Mutating a minibinder against a Methanosarcina DUF4325 protein

The target was a DUF4325 domain-containing protein from Methanosarcina, possibly just one domain of it.

Target sequence: MGILTEERVKINVFETVGENCCVAACDGQKVYDIITAALCEDKKIEVSFADVNELTPAFLNSAIGQLYGCFPAEQIESSLLFTDISEEDEIILKRVIERAKTYFEHAYLCRKALKDVLGGEEDA

The site was mostly helical. It ran from a patch around Val23 and Glu54, past Pro57, across the helix bearing Arg95, Arg99 and Tyr103, to a hydrophobic stretch from Leu109 to Leu118. An 86-residue minibinder covered it with helices 1, 3 and 4.

Starting binder: SDPFIKEKDRKFHDLIKNRKNSEDALNRGKDIVKEIAKYEGKSEEKGEKVFELMKELAGISPDSSVDKVVDFLIDIQFVLLFYGFN

Here is the predicted structure of the unmutated complex.
Amino acid sequence: MGILTEERVKINVFETVGENCCVAACDGQKVYDIITAALCEDKKIEVSFADVNELTPAFLNSAIGQLYGCFPAEQIESSLLFTDISEEDEIILKRVIERAKTYFEHAYLCRKALKDVLGGEEDA
Amino acid sequence: SDPFIKEKDRKFHDLIKNRKNSEDALNRGKDIVKEIAKYEGKSEEKGEKVFELMKELAGISPDSSVDKVVDFLIDIQFVLLFYGFN
């Protein structure tokens, strides 16, 4: 039975969000919370977009992009499998991931500039 | 979820999908960021400052390729998520 008997978390995005329009960052946070719990337990995760009619960068930034600030990219990419995603949405997802990696790799430059405008967090 | 923010996130995605030209996308994207900033209790001016700062850091102009503008619009939404106006 090998790897096929390993504990695996399947996330149905439609069921998690409660609707077929995955638009808002706050709904993406629901998916993020489940993924982070599984990654902390070193589990494999399948994220299924079955029956999802709309995906936005705001949702995907929250659900997936945030992971790159908390976990090594190697762990995320070896542990997560995306299924039932359209070609158009997969292009958007790949772009979201690339932008998130860039943000976290260059965080000091962006964070410094944003502090001047947004009054970012300064807890020392 | 908040219907106002949901509508703005959908409009932002529409800009990304309907990549007609960079100048139009940048102008409409800026307006959306300003509306969100006002709604979240900041100001349109602060929203505009964030947009213009990010545009300057990314080297984005009306002459930039649509692909560069799309990446920039995704970056703005990511910034709003982490440094939200609330």

All structures and binding outcomes here were computed, not measured. Each variant was built on and compared with the reference, the best design up to that point. Mutations always refer to the binder.

With Phe85Trp, the target was predicted to be held about as tightly as before. Both rings, in the binder's terminal loop, rested on target Leu118, so the larger one found no new partner. A salt bridge appeared elsewhere, from binder Lys17 to target Glu88, without evident benefit. The reference stood.

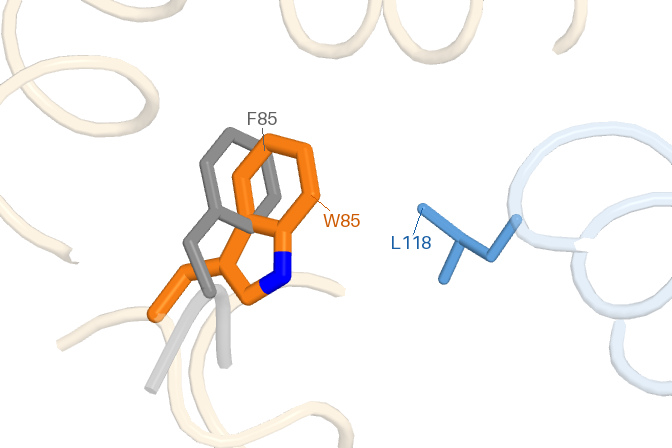
Phe85Trp beside target Leu118, with the old side chain in gray, the new in orange and target residues in blue. Dashes in these pictures mark polar contacts in a single prediction; some don't hold up in repeat predictions, and the text doesn't count them.

The verdict on Asp67Glu/Asp71Phe was a large predicted destabilization of binding. In the reference, both helix 4 aspartates formed salt bridges with target Arg95, and Asp71 also lay against Arg99. The variant could not be docked reliably and was dropped. Removing a negative charge beside these arginines may have been costly, although the two mutations were not separated.

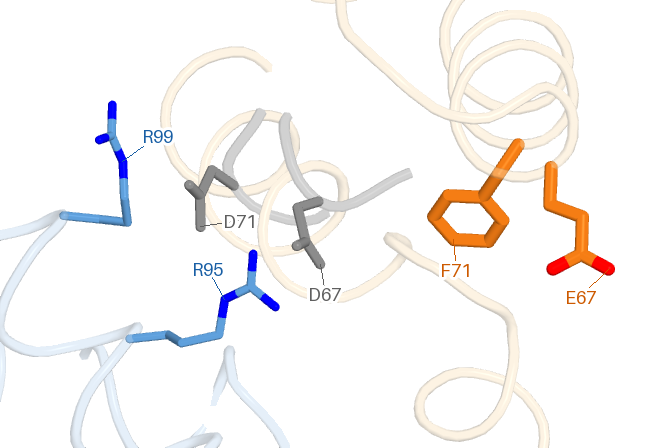
Asp67Glu/Asp71Phe laid onto the earlier pose, with target Arg95 and Arg99.

In silico, Arg10Asp sharply lowered affinity and was set aside. The helix 1 arginine had leaned on target Val23 and paired with Glu54, whereas the variant had no dependable binding mode. A short acidic side chain would presumably lose that packing and repel the glutamate.

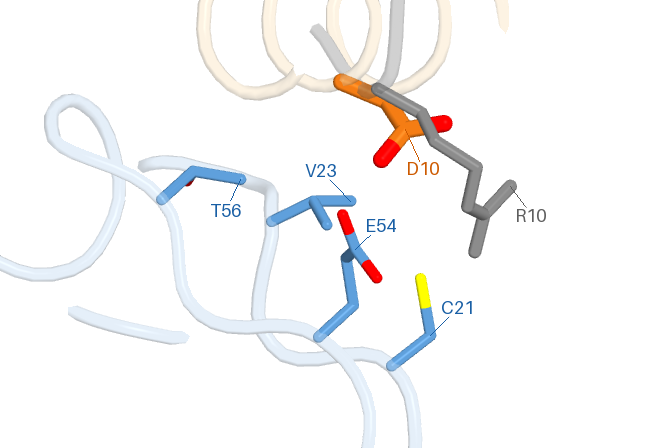
Arg10Asp with target Cys21, Val23, Glu54 and Thr56.

Val50Ile/Leu57Glu/Asp75Ser made the modelled binder less sticky and was not kept. On helix 3, Ile50 met target Leu118 as valine had, while Glu57 lost the leucine's faint contact with Ala113. On helix 4, Ser75 replaced the salt bridge to target Arg99 with a hydrogen bond. That lost charge pairing was a plausible cause, though not an isolated one.

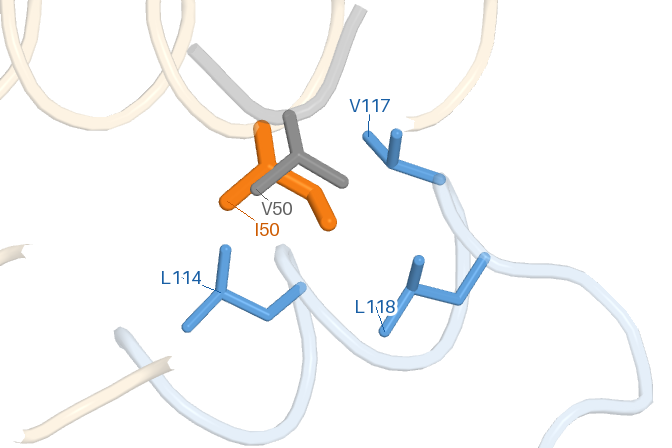
Val50Ile with target Leu114, Val117 and Leu118.

When Arg10Gln was introduced, predicted binding declined. Glutamine only grazed target Glu54 and no longer lay against Val23. The binder shifted, breaking its Lys6 salt bridge to target Glu19 and bringing its Lys49 against Tyr103. The neutral residue cost less than aspartate had, suggesting that charge mattered here, and Arg10 stayed.

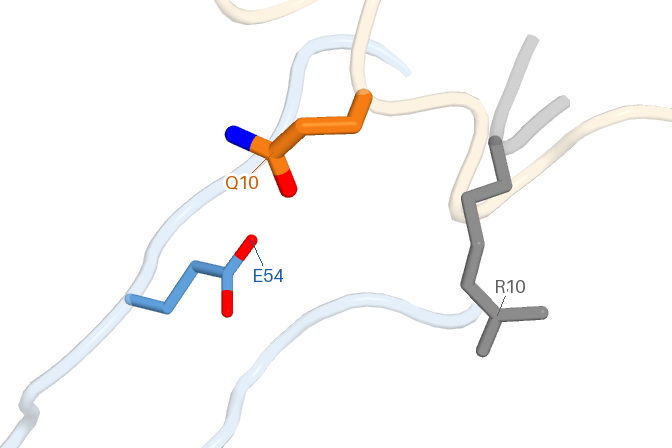
Arg10Gln with target Glu54, the old binder laid onto the new pose.

Asp75Ala/Phe85Leu was expected to weaken the complex greatly and was discarded. Alanine could not form the salt bridge to target Arg99, and leucine replaced the ring that had touched Leu118. No credible complex emerged, and this pair alone could not show which mutation was responsible.

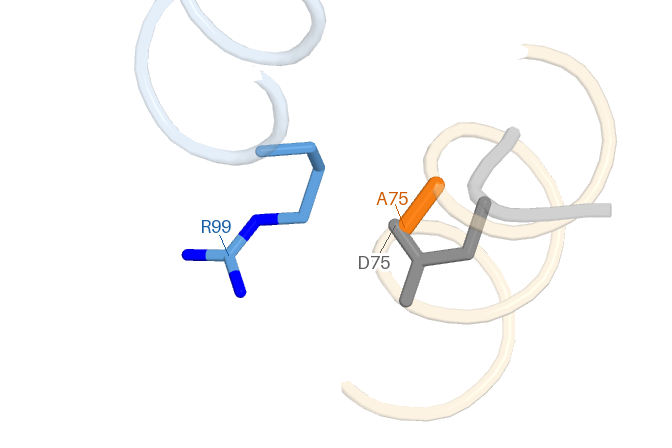
Asp75Ala with target Arg99.

With Lys42Arg, the binder was predicted to grip the target more tightly, and this became the reference. Neither side chain at this loop position touched the target consistently, so direct contacts did not explain the gain. Elsewhere, binder Ser1 gained a hydrogen bond to target Asp27, binder Asp9 reached Val23, and binder Met54 reached Cys110.

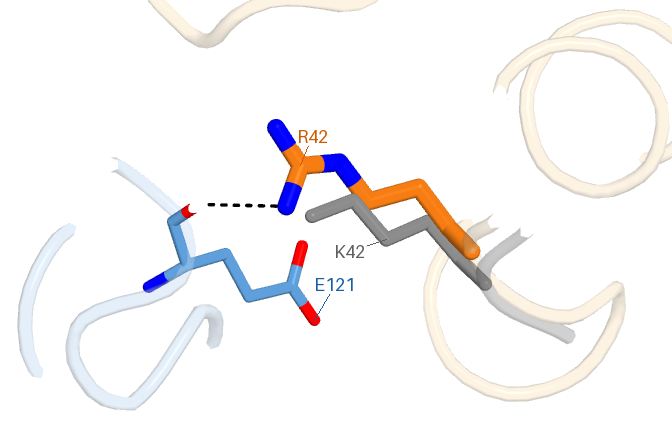
Lys42Arg with target Glu121.

Leu53Pro/Ile74Arg was computed to be strongly destabilizing for binding and was rejected. Leu53 had lain against target Ala113, Leu114 and Val117, and Ile74 against Arg95 and Arg99. The variant's placement was uncertain. Proline could have distorted helix 3, and arginine would have added positive charge beside two target arginines; either might have sufficed.

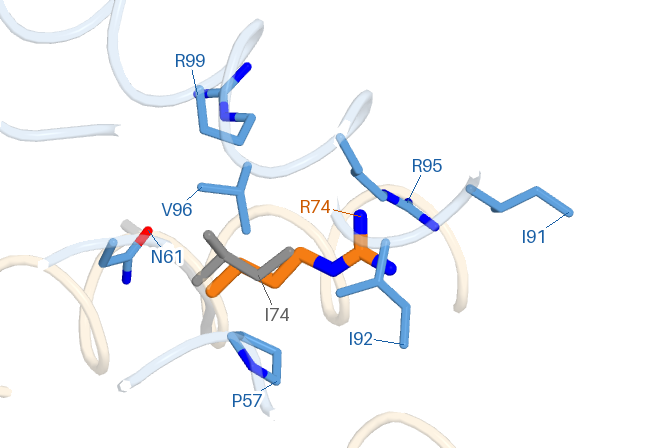
Ile74Arg laid onto the earlier pose, with target Pro57, Asn61, Ile92, Arg95, Val96 and Arg99.

In silico, Phe82Leu raised affinity and was carried forward. Near the end of helix 4, phenylalanine had touched target Gln66, Tyr103 and Phe104, while leucine kept only Tyr103. Binder Leu53 and Met54 also lost touch with target Val117 and Cys110, respectively. The smaller side chain may have fitted more easily, but the contacts themselves showed no reason for the gain.

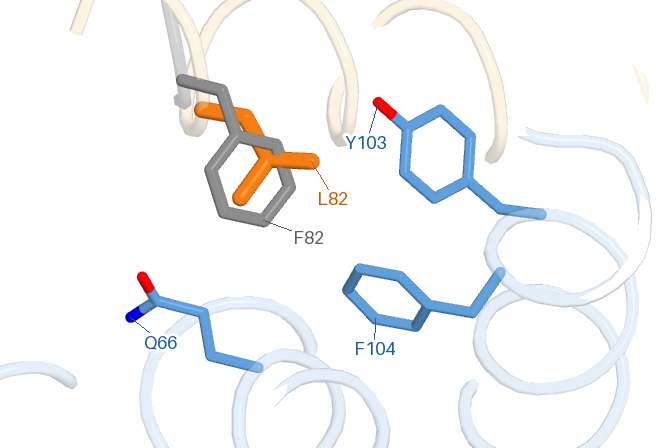
Phe82Leu with target Gln66, Tyr103 and Phe104.

Leu57Phe left the modelled binder about as sticky as before and was not adopted. Leucine had no persistent partner, whereas the ring reached target Leu109, Cys110 and Ala113. Binder Asp9 meanwhile lost a hydrogen bond to the backbone of target Ala25, which may have offset the added packing.

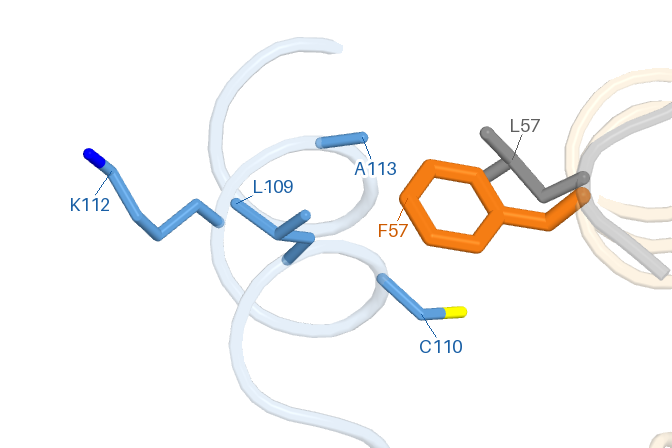
Leu57Phe with target Leu109, Cys110, Lys112 and Ala113.

When Leu53Tyr was introduced, predicted binding held steady. Tyrosine sat on target Ala113 just as leucine had, and the bridge from binder Lys17 to target Glu88 reappeared. The position seemed to have room for a ring but no use for it, and Leu53 remained.

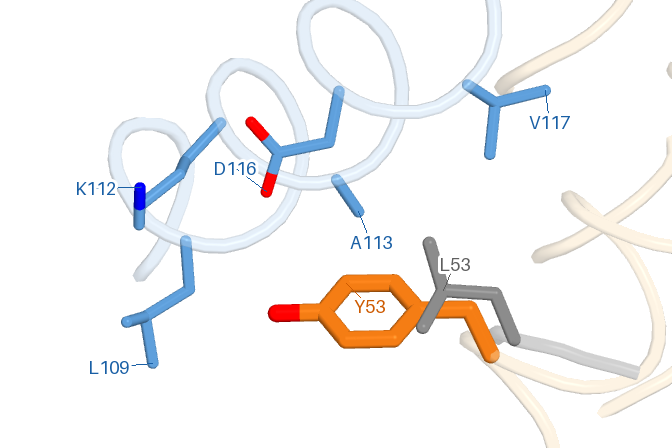
Leu53Tyr with target Leu109, Lys112, Ala113, Asp116 and Val117.

Asp75Gln/Leu82Gln/Tyr83Leu was expected to weaken the complex severely and was dropped. Gln75 hydrogen-bonded to the backbone of target Arg99 but formed no salt bridge. Gln82 placed a polar group against Tyr103, and Leu83 kept Leu118 but lost Leu114. Any of these could have contributed, and new packing by binder Val50 and Val79 did not compensate.

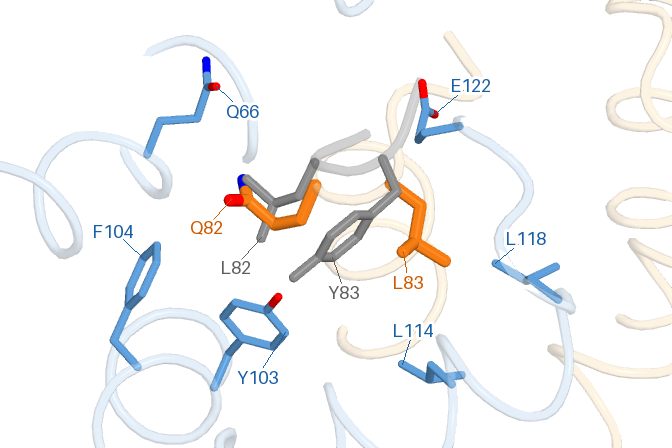
Leu82Gln/Tyr83Leu with target Gln66, Tyr103, Phe104, Leu114, Leu118 and Glu122.

With Phe78Leu, the predicted hold on the target was essentially unchanged, so Phe78 stayed. Leucine at this central helix 4 position retained target Asn61, Ala100, Tyr103 and Phe104 but gave up Gly65 and Gln66. Binder Val79 and Leu82 gained contacts with Tyr103 and Phe104, respectively, perhaps making up for the smaller side chain.

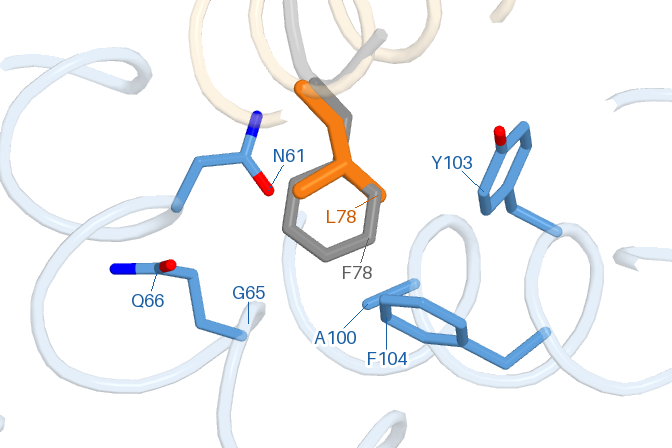
Phe78Leu with target Asn61, Gly65, Gln66, Ala100, Tyr103 and Phe104.

The computed verdict on Asp9Asn/Val50Ile was stabilizing for binding, and the pair entered the reference. On helix 1, Asn9 stayed against target Ala58 but hydrogen-bonded to the backbone of Val23 instead of Ala25; unlike a carboxylate, an amide can donate to a backbone carbonyl. Val50 had only brushed target Val117, whereas the longer Ile50 settled on Leu118. Neither mutation could be credited alone.

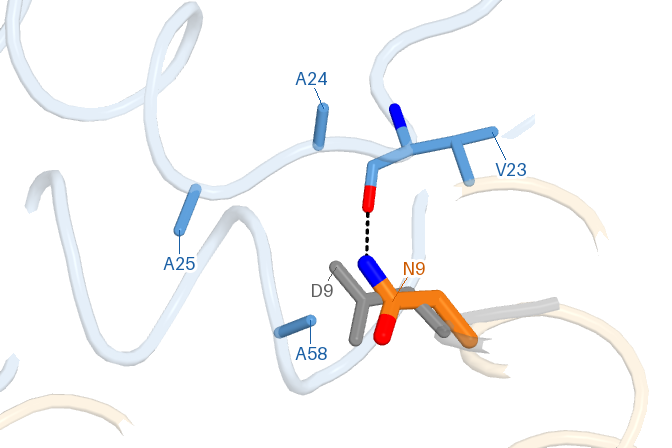
Asp9Asn with target Val23, Ala24, Ala25 and Ala58.

In silico, Ile50Lys/Asp71Ser/Ile74Met lowered affinity drastically and was rejected. It put a charge where Ile50 had met target Leu118, removed the Asp71 salt bridge to Arg95, and swapped the branched side chain on Val96 and Arg99 for a flexible one. No reliable arrangement was found, leaving the individual costs unknown.

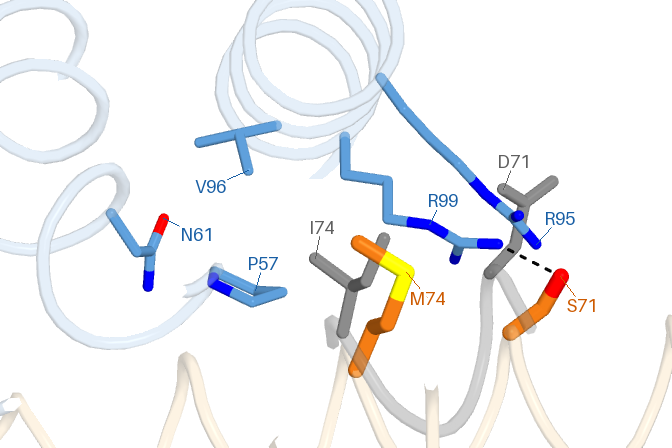
Asp71Ser/Ile74Met with target Pro57, Asn61, Arg95, Val96 and Arg99.

Phe85Leu made the modelled binder no more or less sticky and was not retained. Phe85 had no lasting contact in this reference, and leucine just skimmed target Leu118. This tolerance pointed to Asp75Ala as the likelier cause of the earlier loss with Asp75Ala/Phe85Leu, although the background had since changed.

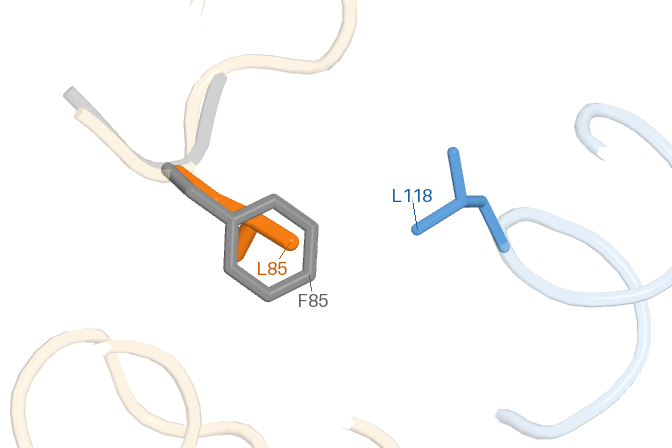
Phe85Leu with target Leu118.

When Ile50Val/Asp71Glu/Val79Asp was introduced, predicted binding fell steeply, and the reference stood. Val50 touched target Leu114 as well as Leu118. Glu71 bridged to Arg99 in addition to Arg95, but came close to the like-charged target Glu98. Asp79 hydrogen-bonded to Tyr103 and lost valine's packing on Leu114. Repulsion or an acid among hydrophobic residues may have outweighed the new polar bonds.

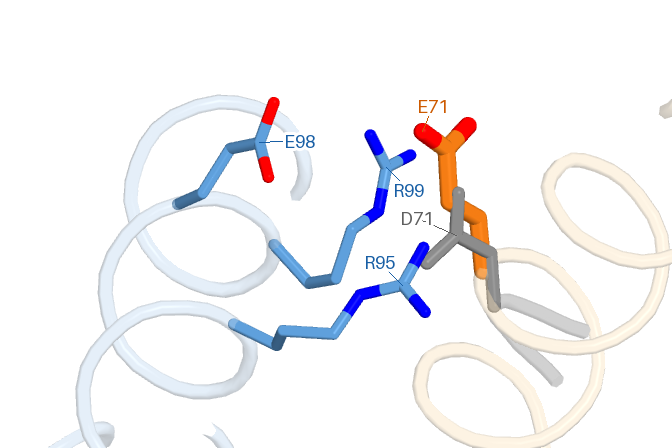
Asp71Glu with target Arg95, Glu98 and Arg99.

Lys38Asp/Ser43Thr/Leu53Val was expected to strengthen the complex and became the reference. Positions 38, in helix 2, and 43, in a loop, had no regular target contact before or after. Val53 kept target Ala113 and Leu114 but lost Val117, while binder Ile50 gained Leu114 and binder Val79 lost it. Helix 3 may have seated better, but the contacts did not single out a cause.

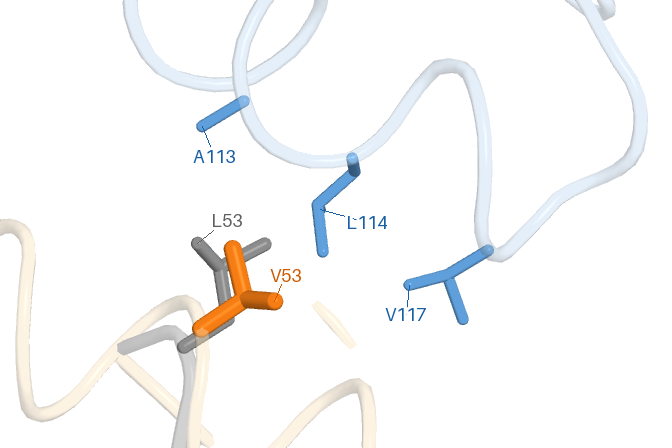
Leu53Val with target Ala113, Leu114 and Val117.

This design, Asp9Asn/Lys38Asp/Lys42Arg/Ser43Thr/Val50Ile/Leu53Val/Phe82Leu, was the best overall. It was predicted to bind far better than the starting binder, through a confidently modelled interface.

Final binder: SDPFIKEKNRKFHDLIKNRKNSEDALNRGKDIVKEIADYEGRTEEKGEKIFEVMKELAGISPDSSVDKVVDFLIDIQFVLLLYGFN

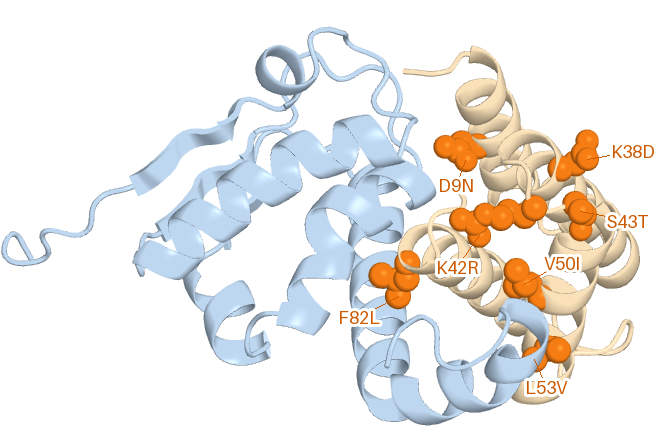
The final complex, with the target in pale blue, the binder in pale orange and side chains that differ from the start as orange spheres.

The predictions favored a binder that matched the target's charges. The clearest case was arginine at binder position 10, facing target Glu54, where neutral and acidic replacements both fared worse. Aspartates at binder positions 67, 71 and 75 paired with target Arg95 and Arg99. Every variant that altered one lost ground, although each carried other mutations too.

The predictions also favored hydrophobic side chains of moderate size: isoleucine at binder position 74 against target Val96, phenylalanine or leucine at 78 by Tyr103 and Phe104, and leucine at 82 on Tyr103. Ile50, Val53 and Tyr83 of the binder covered the stretch from target Ala113 to Leu118, while binder Asn9 bonded to the backbone of target Val23. Larger rings at binder positions 53, 57 and 85 brought no predicted benefit. The changes to avoid were loss of the charge pairs and, on evidence from combined mutations only, proline in helix 3 or charged residues at binder positions 50, 74 and 79.